Third from the end of this target's chain sits a tyrosine, at the tip of a helix crowded with lysines. It offers a binder a broad aromatic face, but anything that reaches for it must also cope with the positive charge around it. The target is an ATP-binding protein from Clostridium, and the sequence here may be only one domain of it. The binder is an antibody Fv, a heavy and a light variable domain that grip the target through their loops.

Target: MIQLFFNQRGAGKSKNLVKLANEEIEKSKGSIIFIDNDNKRMLQLNKKVRLIPMDNYCVKSYDQFYGFLQGIISRDYDVESIYIDSIANILDDIKLEDLENYLKKIELMSRELNVNVFVTIHGDVKIMPENIKKYVA

Starting design: VH: QVQLVQSGAEVKKPGSSVKVSCKASGGSLILHTYSWVRQAPGQGLEWMGGIFPLFGTINYAQKFQGRVTITADESTSTAYMELSSLRSEDTAVYYCARTNLNLNSPAFWGQGTLVTVSS VL: DIVMTQSPDSLAVSLGERATINCKSSQSLQGLLGLFNFLAWYQQKPGQPPKLLIYWASSRASGVPDRFSGSGSGTDFTLTISSLQAEDVAVYYCQQRLGLTWTFGQGTKVEIK

In silico complex, binder last:
Amino acid sequence: MIQLFFNQRGAGKSKNLVKLANEEIEKSKGSIIFIDNDNKRMLQLNKKVRLIPMDNYCVKSYDQFYGFLQGIISRDYDVESIYIDSIANILDDIKLEDLENYLKKIELMSRELNVNVFVTIHGDVKIMPENIKKYVA
Amino acid sequence: QVQLVQSGAEVKKPGSSVKVSCKASGGSLILHTYSWVRQAPGQGLEWMGGIFPLFGTINYAQKFQGRVTITADESTSTAYMELSSLRSEDTAVYYCARTNLNLNSPAFWGQGTLVTVSS
Amino acid sequence: DIVMTQSPDSLAVSLGERATINCKSSQSLQGLLGLFNFLAWYQQKPGQPPKLLIYWASSRASGVPDRFSGSGSGTDFTLTISSLQAEDVAVYYCQQRLGLTWTFGQGTKVEIK
């Protein structure tokens, strides 16, 4: 299952996804992966959560990122959830029209591999297309 | 173990406001979505709105837009629903409900709060 | 707002027989690839809050007996009670959970014949 969280106007909200991952790992039977652009979240995340700092990788497009996710999951069959903090900070050129196609690919991966995917996006959810709003938590 | 405990029944006059509380235990309030659902006597369920405190997201049903205010207080682990400009048609049981992200649906419900609006 | 319509409004079924409740939405409740449907079913007994039975159209919530099953896709959904028990007398509601605002069906009352 994929769920979206919109970071609307508000200071100090960048850590919100960390709190969710830390709560889940205490109840989890499998692996939890947290994807961010850098490693600044390392001290805030529970040590059992696997942090992946994307700045160390050449991932620029949705297709490259999707292939990257598949690579991670293929090596760890116990992955239950993937948390993606501020996907726009990871990708150089995020366009609304591309986001819908990306959500289709993530939904397929989530279904086939039985992995929950949680994504933060910057912006006002109320102006988003209905196809994006379907997945808002 | 998740428990949602709501404030007690209230009797209100038309034109006044009511504020119903929902205290969450057995987990962090802000990490979940909370919905308010009402049920008039002999009627079905009506979603009023919801809040995700962690992200500060609040959504209201169009019918209640402008009369309902939903808030949360992390320090007391309590969600609130305030309905203003009360009318006799607002007489109902008001429920709070929590959605776990993995279920994507309200799984835990408070006991309900009867609000009676009479002159 | 998405309108949710249930049928029938009430249903009388003999103990041990099958009860079938239908729910229709005014628009599709499918995700982008049609792999998930944002539809839930609730049971409500008199004087009690609703209880979640089914989420994502077909997934049983924890502690819900196997006799409850959900099916359907798109705009047409069904709750089935395969062998009605006395404790299943209740009002049943479908709910759409698509996007930012949610709506319930009007309810279906299930009684023992």
């Amino acid at each position: 299952m994929i769920q979206l969280f919109f970071n609307q106007r508000g200071a100090g909200k960048s850590k919100n996804l960390v709190k969710l991952a830390n709560e889940e790992i205490e109840k989890s039977k499998g692996s939890i992966i947290f994807i961010d652009n850098d490693n600044k979240r390392m001290l805030q995340l529970n040590k059992k959560v696997r942090l992946i700092p994307m700045d160390n990788y050449c991932v620029k497009s949705y297709d490259q990122f999707y292939g990257f996710l598949q690579g991670i999951i293929s090596r760890d069959y116990d992955v239950e959830s993937i948390y993606i903090d501020s996907i726009a900070n990871i990708l150089d050129d995020i366009k609304l029209e591309d986001l819908e196609n990306y959500l289709k690919k993530i939904e397929l991966m989530s279904r086939e591999l039985n992995v929950n995917v949680f994504v933060t996006i910057h912006g006002d959810v109320k102006i988003m297309p209905e196809n994006i709003k379907k997945y808002v938590a | 173990q998740v428990q949602l405990v709501q404030s007690g029944a209230e009797v209100k006059k038309p034109g006044s406001s009511v504020k119903v509380s929902c205290k969450a235990s057995g987990g962090s309030l802000i990490l979940h979505t909370y919905s308010w659902v009402r049920q008039a006597p002999g009627q079905g369920l009506e979603w009023m709105g919801g809040i995700f405190p962690l992200f500060g997201t609040i959504n209201y049903a169009q019918k209640f837009q402008g009369r309902v205010t939903i808030t949360a207080d992390e320090s007391t682990s309590t969600a609130y629903m305030e309905l203003s400009s009360l009318r006799s048609e607002d007489t109902a049981v008001y429920y709070c409900a929590r959605t776990n992200l993995n279920l994507n649906s309200p799984a835990f419900w408070g006991q309900g709060t009867l609000v009676t609006v009479s002159s | 707002d998405i309108v949710m319509t249930q049928s029938p409004d009430s249903l009388a079924v003999s103990l041990g027989e099958r009860a079938t409740i239908n729910c229709k939405s005014s628009q599709s409740l499918q995700g982008l690839l049609g792999l998930f449907n944002f539809l839930a079913w609730y049971q409500q007994k008199p004087g009690q809050p609703p209880k979640l039975l089914i989420y994502w159209a077909s997934s049983r919530a924890s502690g819900v007996p196997d006799r409850f099953s959900g099916s359907g896709s798109g705009t047409d959904f069904t709750l089935t009670i395969s062998s009605l028990q006395a404790e299943d007398v209740a009002v049943y509601y479908c709910q759409q959970r698509l996007g930012l605002t949610w709506t319930f069906g009007q309810g279906t009352k299930v009684e023992i014949k």

Everything said here about structure and binding comes from computation; nothing has been measured in a laboratory. Residues are numbered sequentially along each chain as shown, not by an antibody scheme.

That tyrosine is Y135 of the target. In the starting model, the light chain's first loop covers it with L32 and F38, while L33, L35 and F36 run along the neighboring helix from E100 to R111. The heavy chain works on another patch: L31 and H32 of its first loop sit near E23, F52, L54 and F55 of its second loop cover F5, N16 and L20, and L101 of its third loop reaches Q3 and F118. Each round below tries one change on the incumbent, the best design so far.

Can you tell me, please, whether binding to the target gets worse or better with light L32R?

Prediction: worse, most likely, and by a wide margin, so the incumbent stays. L32 is in the light chain's first loop, where its side chain packs against the target's E100, L103, K104, N131 and Y135 and its backbone hydrogen-bonds to E107 and Y135. With arginine, the model finds no placement it trusts. A likely reason is that a long, charged side chain replaces a compact greasy one, right beside the positive K104.

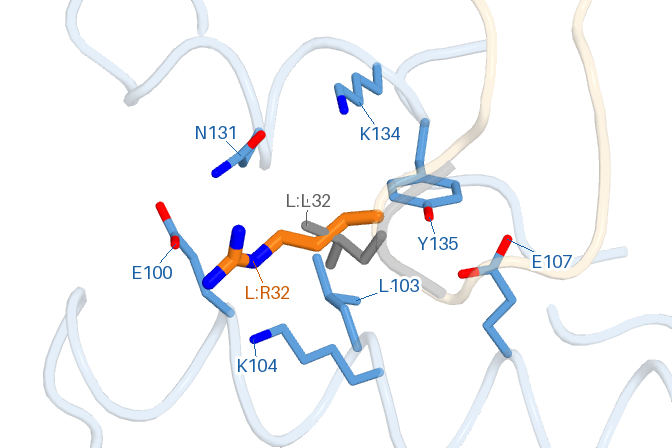
Light L32R laid onto the earlier design's pose, near target residues E100, K104 and Y135; the old side chain is gray, the new one orange and the target's residues blue. Here and below, any dashes link polar atoms that lie close in one sampled model; some don't hold up in repeat predictions, and the text doesn't count them.

I'm deciding whether to order the heavy L31A variant. Does it bind the target better or worse than the incumbent?

Prediction: neither, it's about the same, and the incumbent is kept. L31 is in the heavy chain's first loop and lies against the target's K19, L20 and E23. Alanine keeps only a light touch on L20 and E23 and loses K19. The leucine's extra surface probably contributes little here.

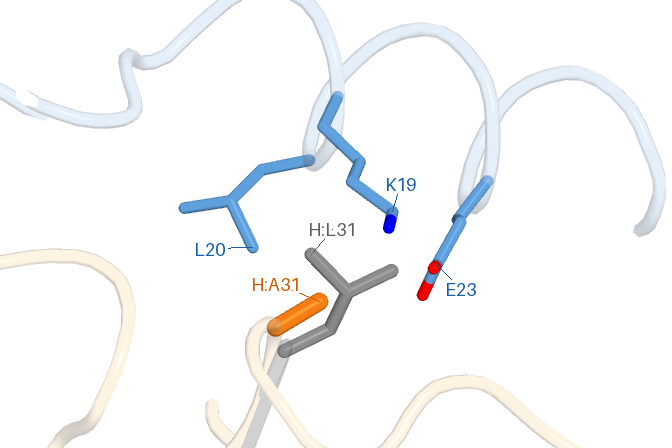
Heavy L31A beside target residues K19, L20 and E23.

Does light L32V give this binder better affinity for the target than the incumbent has?

Prediction: no, much poorer affinity; the incumbent stands. This round returns to the leucine that meets E100, L103, K104, N131 and Y135. Valine is just as nonpolar, yet the modelled complex again has no dependable arrangement. Valine is shorter than leucine, so it may simply fill the space less well.

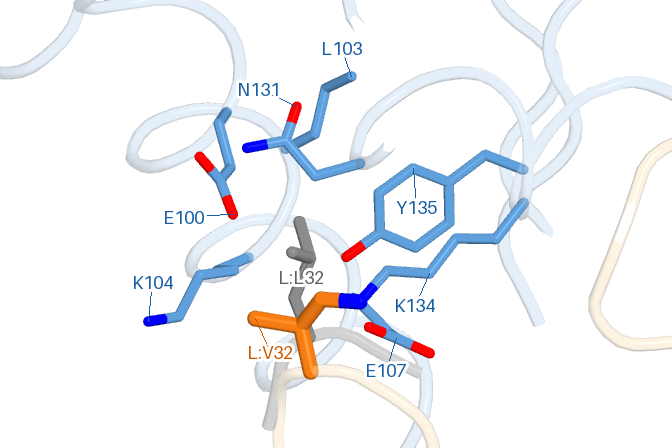
Light L32V among target residues E100, L103, K104 and Y135.

With respect to the target, does the light L32P variant bind more tightly than the incumbent?

Prediction: no; binding is far weaker, and the change is dropped. The incumbent's L32 contributes backbone hydrogen bonds to the target's E107 and Y135 as well as its side-chain packing. With proline, no trustworthy pose emerges. Proline is rigid and restricts the backbone, which probably suits this position poorly.

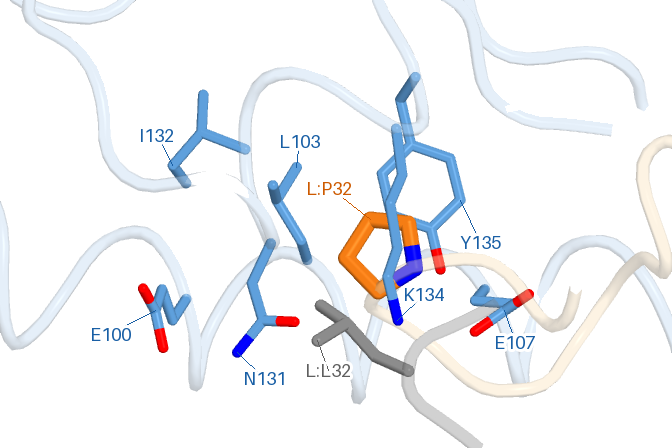
Light L32P laid onto the earlier design's pose, near target residues L103, E107 and Y135.

Gain, loss or no change from light L33W?

Prediction: loss, a clear one, so the incumbent remains. L33 is the next residue in the same loop, packing on the target's K104 and L108 with a backbone hydrogen bond to E107. Tryptophan keeps K104 and the backbone bond and adds packing on E107, but it gives up L108. The binder's neighboring L35 also loses its packing on E107. Tryptophan is much larger than leucine, and its bulk may be what disturbs this stretch.

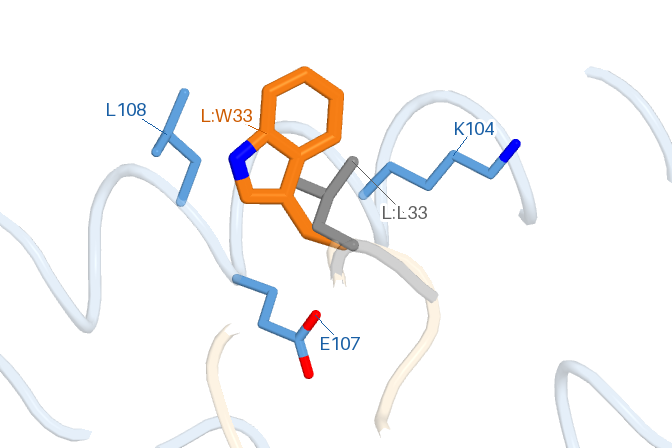
Light L33W beside target residues K104, E107 and L108.

If we introduced heavy L54F, should we expect the binder to improve?

Prediction: no, expect a steep decline; the incumbent stays in place. L54 is in the heavy chain's second loop, where it packs on the target's N16 and L20 and makes a backbone hydrogen bond to N16. Phenylalanine is also greasy, but the model can no longer place the complex with confidence. The likeliest problem is size, since the aromatic ring is bulkier than leucine.

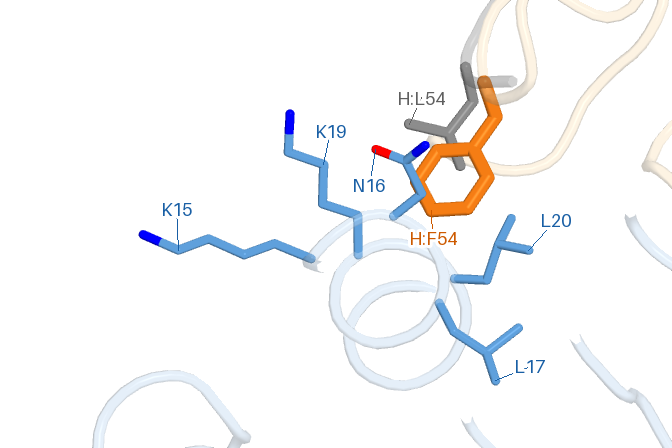
Heavy L54F laid onto the earlier design's pose, near target residues N16, K19 and L20.

Can you tell me, please, whether binding gets worse or better with heavy F55T?

Prediction: worse, most likely, and by a large amount, so nothing carries forward. F55 follows L54 and touches a wide set of target residues: F5, N7, N16, L20 and T120. Threonine leaves the model without a credible pose. It is smaller, more polar and not aromatic, so it probably cannot replace the phenylalanine's broad nonpolar contact.

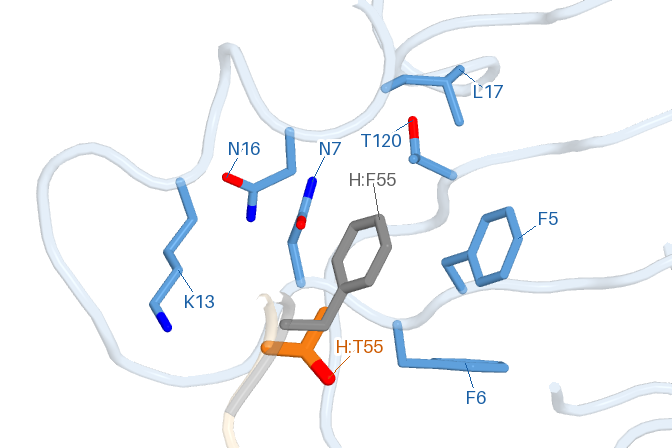
Heavy F55T laid onto the earlier design's pose, near target residues F5, N7, N16 and T120.

I'm deciding whether to order the heavy N102K variant. Does it bind the target better or worse than the incumbent?

Prediction: better; binding improves, and N102K becomes part of the new incumbent. N102 is in the heavy chain's third loop and has only glancing contact with the target's Q3, N116 and F118. Lysine instead packs on the target's E24 and forms a salt bridge with it. Elsewhere in the heavy chain, N104 gains packing on Q3, while F52 loses its contact with A137. The pairing of opposite charges is the likely source of the gain.

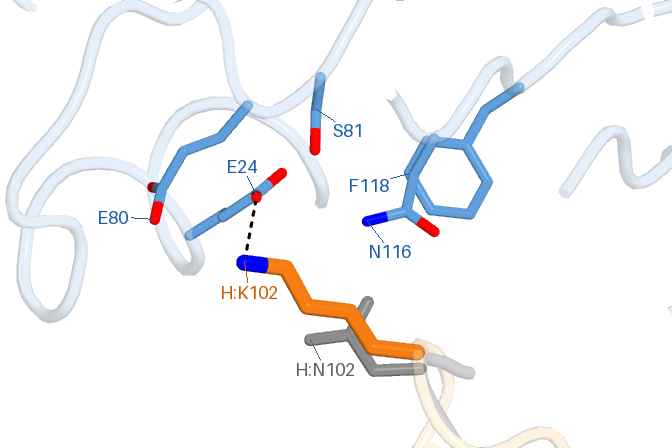
Heavy N102K near target residues E24, E80 and N116.

Does light L32K, now built on the design with K102, give better affinity for the target than the incumbent has?

Prediction: no, far poorer affinity, and the incumbent is unchanged. Leucine at this position still packs against E100, L103, K104, N131 and Y135 of the target. Lysine leaves the model with no reliable pose, even though acidic E100 is close by. Exchanging a nonpolar side chain for a charged one next to K104 probably costs more than E100 can repay.

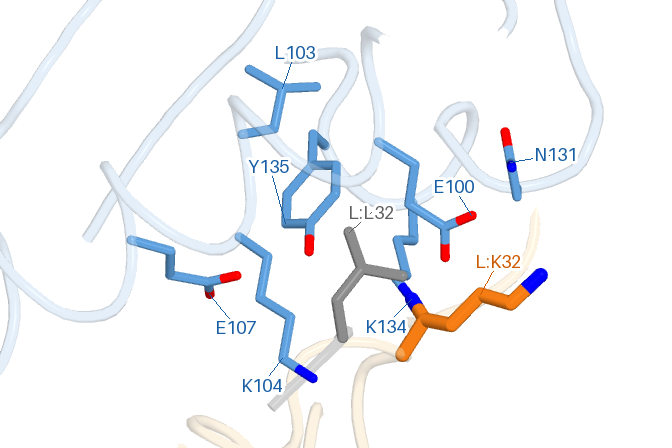
Light L32K among target residues E100, K104, N131 and Y135.

With respect to the target, does the light F38E variant bind more tightly than the incumbent?

Prediction: no; binding is much weaker, and the change is not kept. F38 is in the light chain's first loop and packs on the target's M1 and Y135. Once it becomes glutamate, the predicted complex loses any clear placement. A negative charge is probably a poor substitute for an aromatic ring against a methionine and a tyrosine.

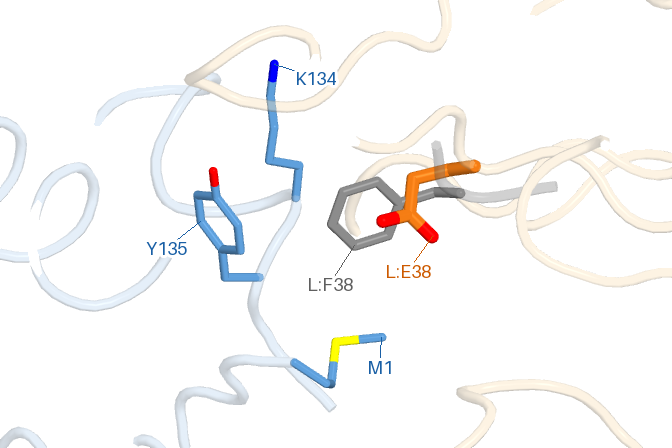
Light F38E near target residues M1, K134 and Y135.

Gain, loss or no change from light L98V?

Prediction: no change, so the incumbent is retained. L98 is in the light chain's third loop and packs on the target's K134. Valine makes the same contact. Both side chains are nonpolar and fairly similar in size, which fits the level result.

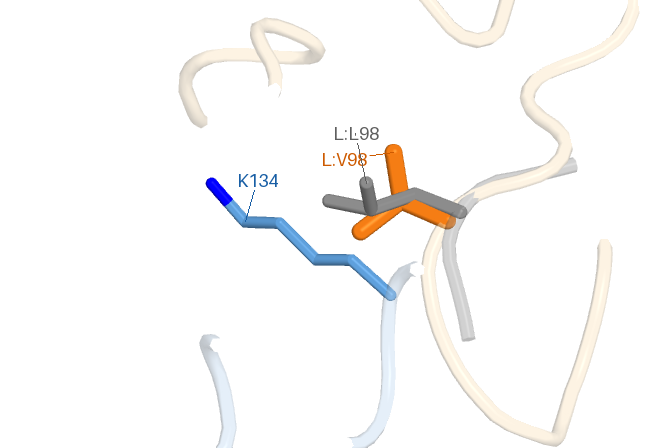
Light L98V beside target residue K134.

If we introduced light L32Y, should we expect the binder to improve?

Prediction: no, expect a decline, plain but not drastic; the incumbent holds. Unlike a complex with no clear pose, this one can be read. Tyrosine still packs on the target's E100, K104, N131 and Y135 and adds a hydrogen bond to E100. It loses L103 and the backbone bond to E107. On the heavy chain, L101 loses L20 and N104 loses Q3. Tyrosine is larger than leucine, and the new polar contact seems not to pay for what its bulk displaces.

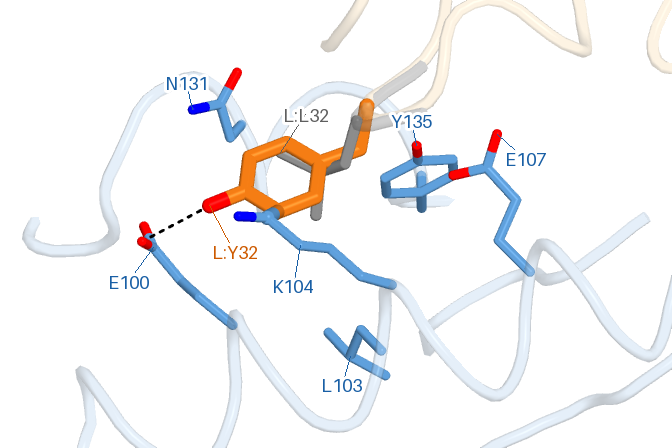
Light L32Y among target residues E100, L103, E107 and Y135.

Can you tell me, please, whether binding gets worse or better with light L35E?

Prediction: worse, most likely, by a clear step, and the incumbent stays. In the current model, L35 of the light chain's first loop packs on the target's L108 and R111, with a backbone hydrogen bond to R111. Glutamate forms a salt bridge with R111 and still packs on it, but the contact with L108 and the backbone bond are gone. The binder's L32 also loses its packing on E100. The new charge pair apparently doesn't make up for the lost nonpolar contact.

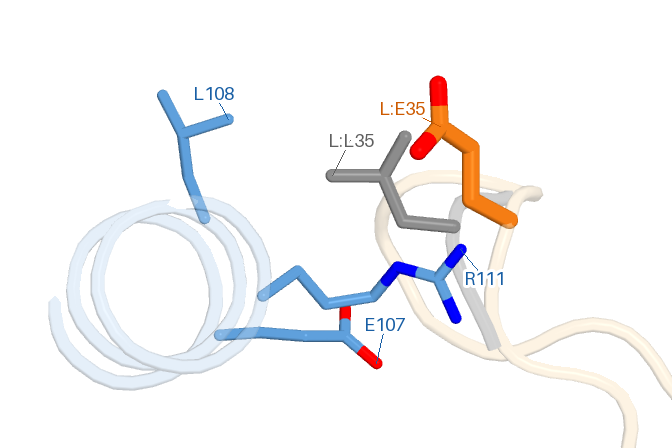
Light L35E beside target residues E107, L108 and R111.

I'm deciding whether to order the heavy F52M variant. Does it bind the target better or worse than the incumbent?

Prediction: worse; binding drops clearly, so F52 is kept. This phenylalanine is in the heavy chain's second loop and packs on the target's F5 and L20. Methionine holds on to F5 but lets go of L20. Nearby, the heavy chain's N104 gains a hydrogen bond to Q3, while its R98 comes close to the target's K27, which has the same charge. Methionine lacks the aromatic ring, and that may be why it covers this greasy patch less well.

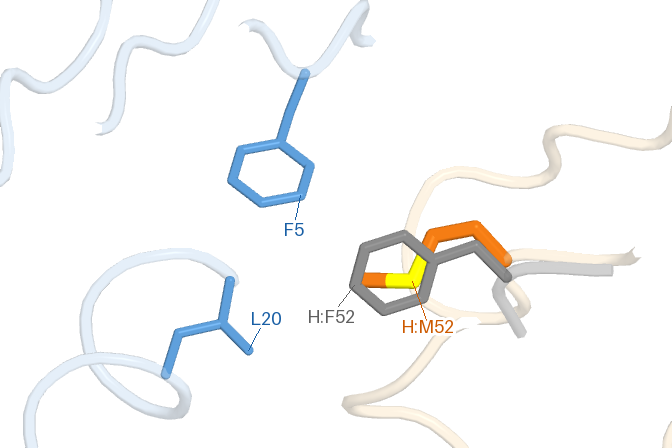
Heavy F52M beside target residues F5 and L20.

Does heavy G56L give this binder better affinity for the target than the incumbent has?

Prediction: no, about equal affinity, and the incumbent goes on unchanged. G56 closes the run that holds L54 and F55, but it has no lasting contact with the target. Leucine finds none either. A larger greasy side chain has little to offer if it meets nothing.

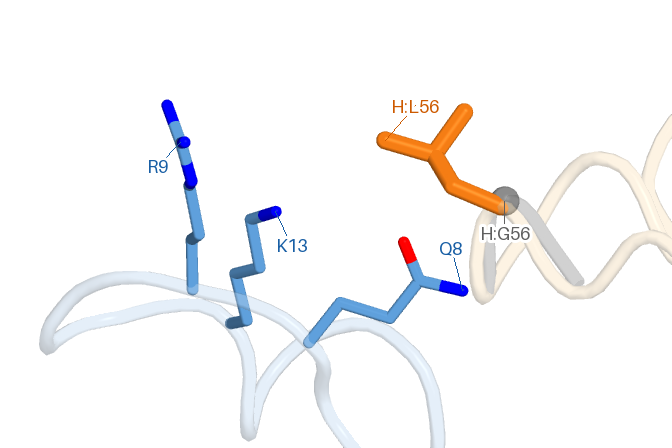
Heavy G56L near target residues Q8, R9 and K13.

With respect to the target, does the heavy H32A variant bind more tightly than the incumbent?

Prediction: no, binding is essentially unchanged, and H32 stays. In the incumbent this first-loop histidine hydrogen-bonds to the target's E23. Alanine cannot, and it makes no steady contact of its own. In the model, however, the heavy chain's R98 forms a salt bridge with E23, and N104 gains a hydrogen bond to Q3. These may offset the lost histidine bond.

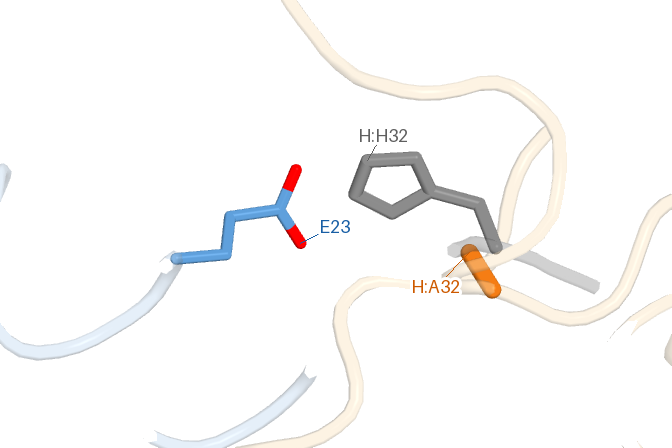
Heavy H32A beside target residue E23.

Gain, loss or no change from light W102R?

Prediction: gain, a clear one, and W102R is carried forward. W102 is in the light chain's third loop and has no steady contact with the target. Arginine only brushes V136 and A137, close to the end of the target's chain. Elsewhere, the binder's light L32 loses its packing on L103, and heavy R98 moves near the like-charged K27. These contacts don't explain the improvement, so its cause stays open.

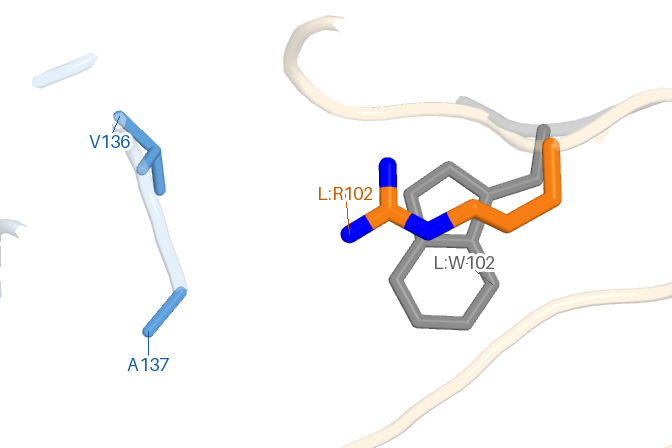
Light W102R near target residues V136 and A137.

That was the last round. The overall best design is the starting antibody with heavy N102K + light W102R, and it is predicted to bind far better than the start. Confidence in its modelled interface is only moderate. In that model, heavy K102 forms salt bridges with both E24 and E80 of the target.

Final design: VH: QVQLVQSGAEVKKPGSSVKVSCKASGGSLILHTYSWVRQAPGQGLEWMGGIFPLFGTINYAQKFQGRVTITADESTSTAYMELSSLRSEDTAVYYCARTNLKLNSPAFWGQGTLVTVSS VL: DIVMTQSPDSLAVSLGERATINCKSSQSLQGLLGLFNFLAWYQQKPGQPPKLLIYWASSRASGVPDRFSGSGSGTDFTLTISSLQAEDVAVYYCQQRLGLTRTFGQGTKVEIK

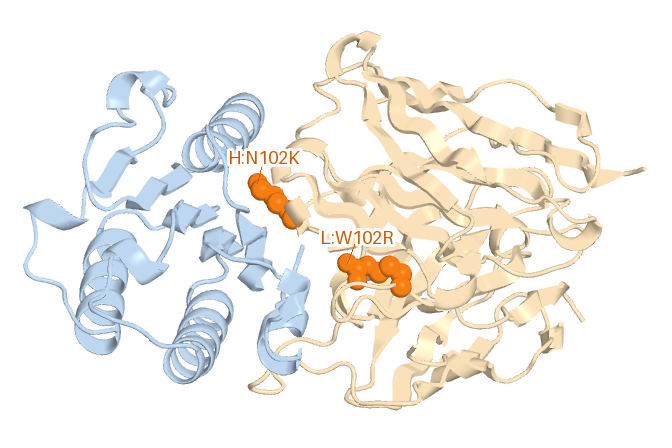
The whole final complex, with the target in pale blue, the binder in pale orange and the side chains that differ from the start shown as orange spheres.

So what does this target want from a binder? The predictions favor a mostly greasy grip with charge added at chosen spots. At the helix and Y135, they favor leucine at light position 32: arginine, lysine, valine and proline are all predicted to be far worse, and tyrosine worse by a smaller step. Neither a similar nonpolar character nor an extra hydrogen bond is enough there. Light positions 33 and 35 also favor leucine over the one alternative tried at each, tryptophan and glutamate. Light position 38 favors phenylalanine against M1 and Y135, and a negative charge is best avoided there.

Around F5, N16 and L20, the predictions favor phenylalanine at heavy positions 52 and 55 and leucine between them at 54. Here it pays to avoid trimming the aromatics or crowding the leucine.

Charge looks most useful where an acidic partner is waiting and little is given up. Lysine at heavy position 102, facing E24, fits that description. Glutamate at light position 35 does find R111, but it gives up leucine's contact with L108 and is predicted to lose. Arginine at light position 102 is also favored, though for no reason the contacts make clear.

Other positions look forgiving. Heavy 31 and 32 are predicted to tolerate alanine, heavy 56 leucine and light 98 valine, each with little effect. Those are places to adjust other properties of the antibody, while the greasy core is better left alone. Whether any of these designs truly binds is a question for the bench.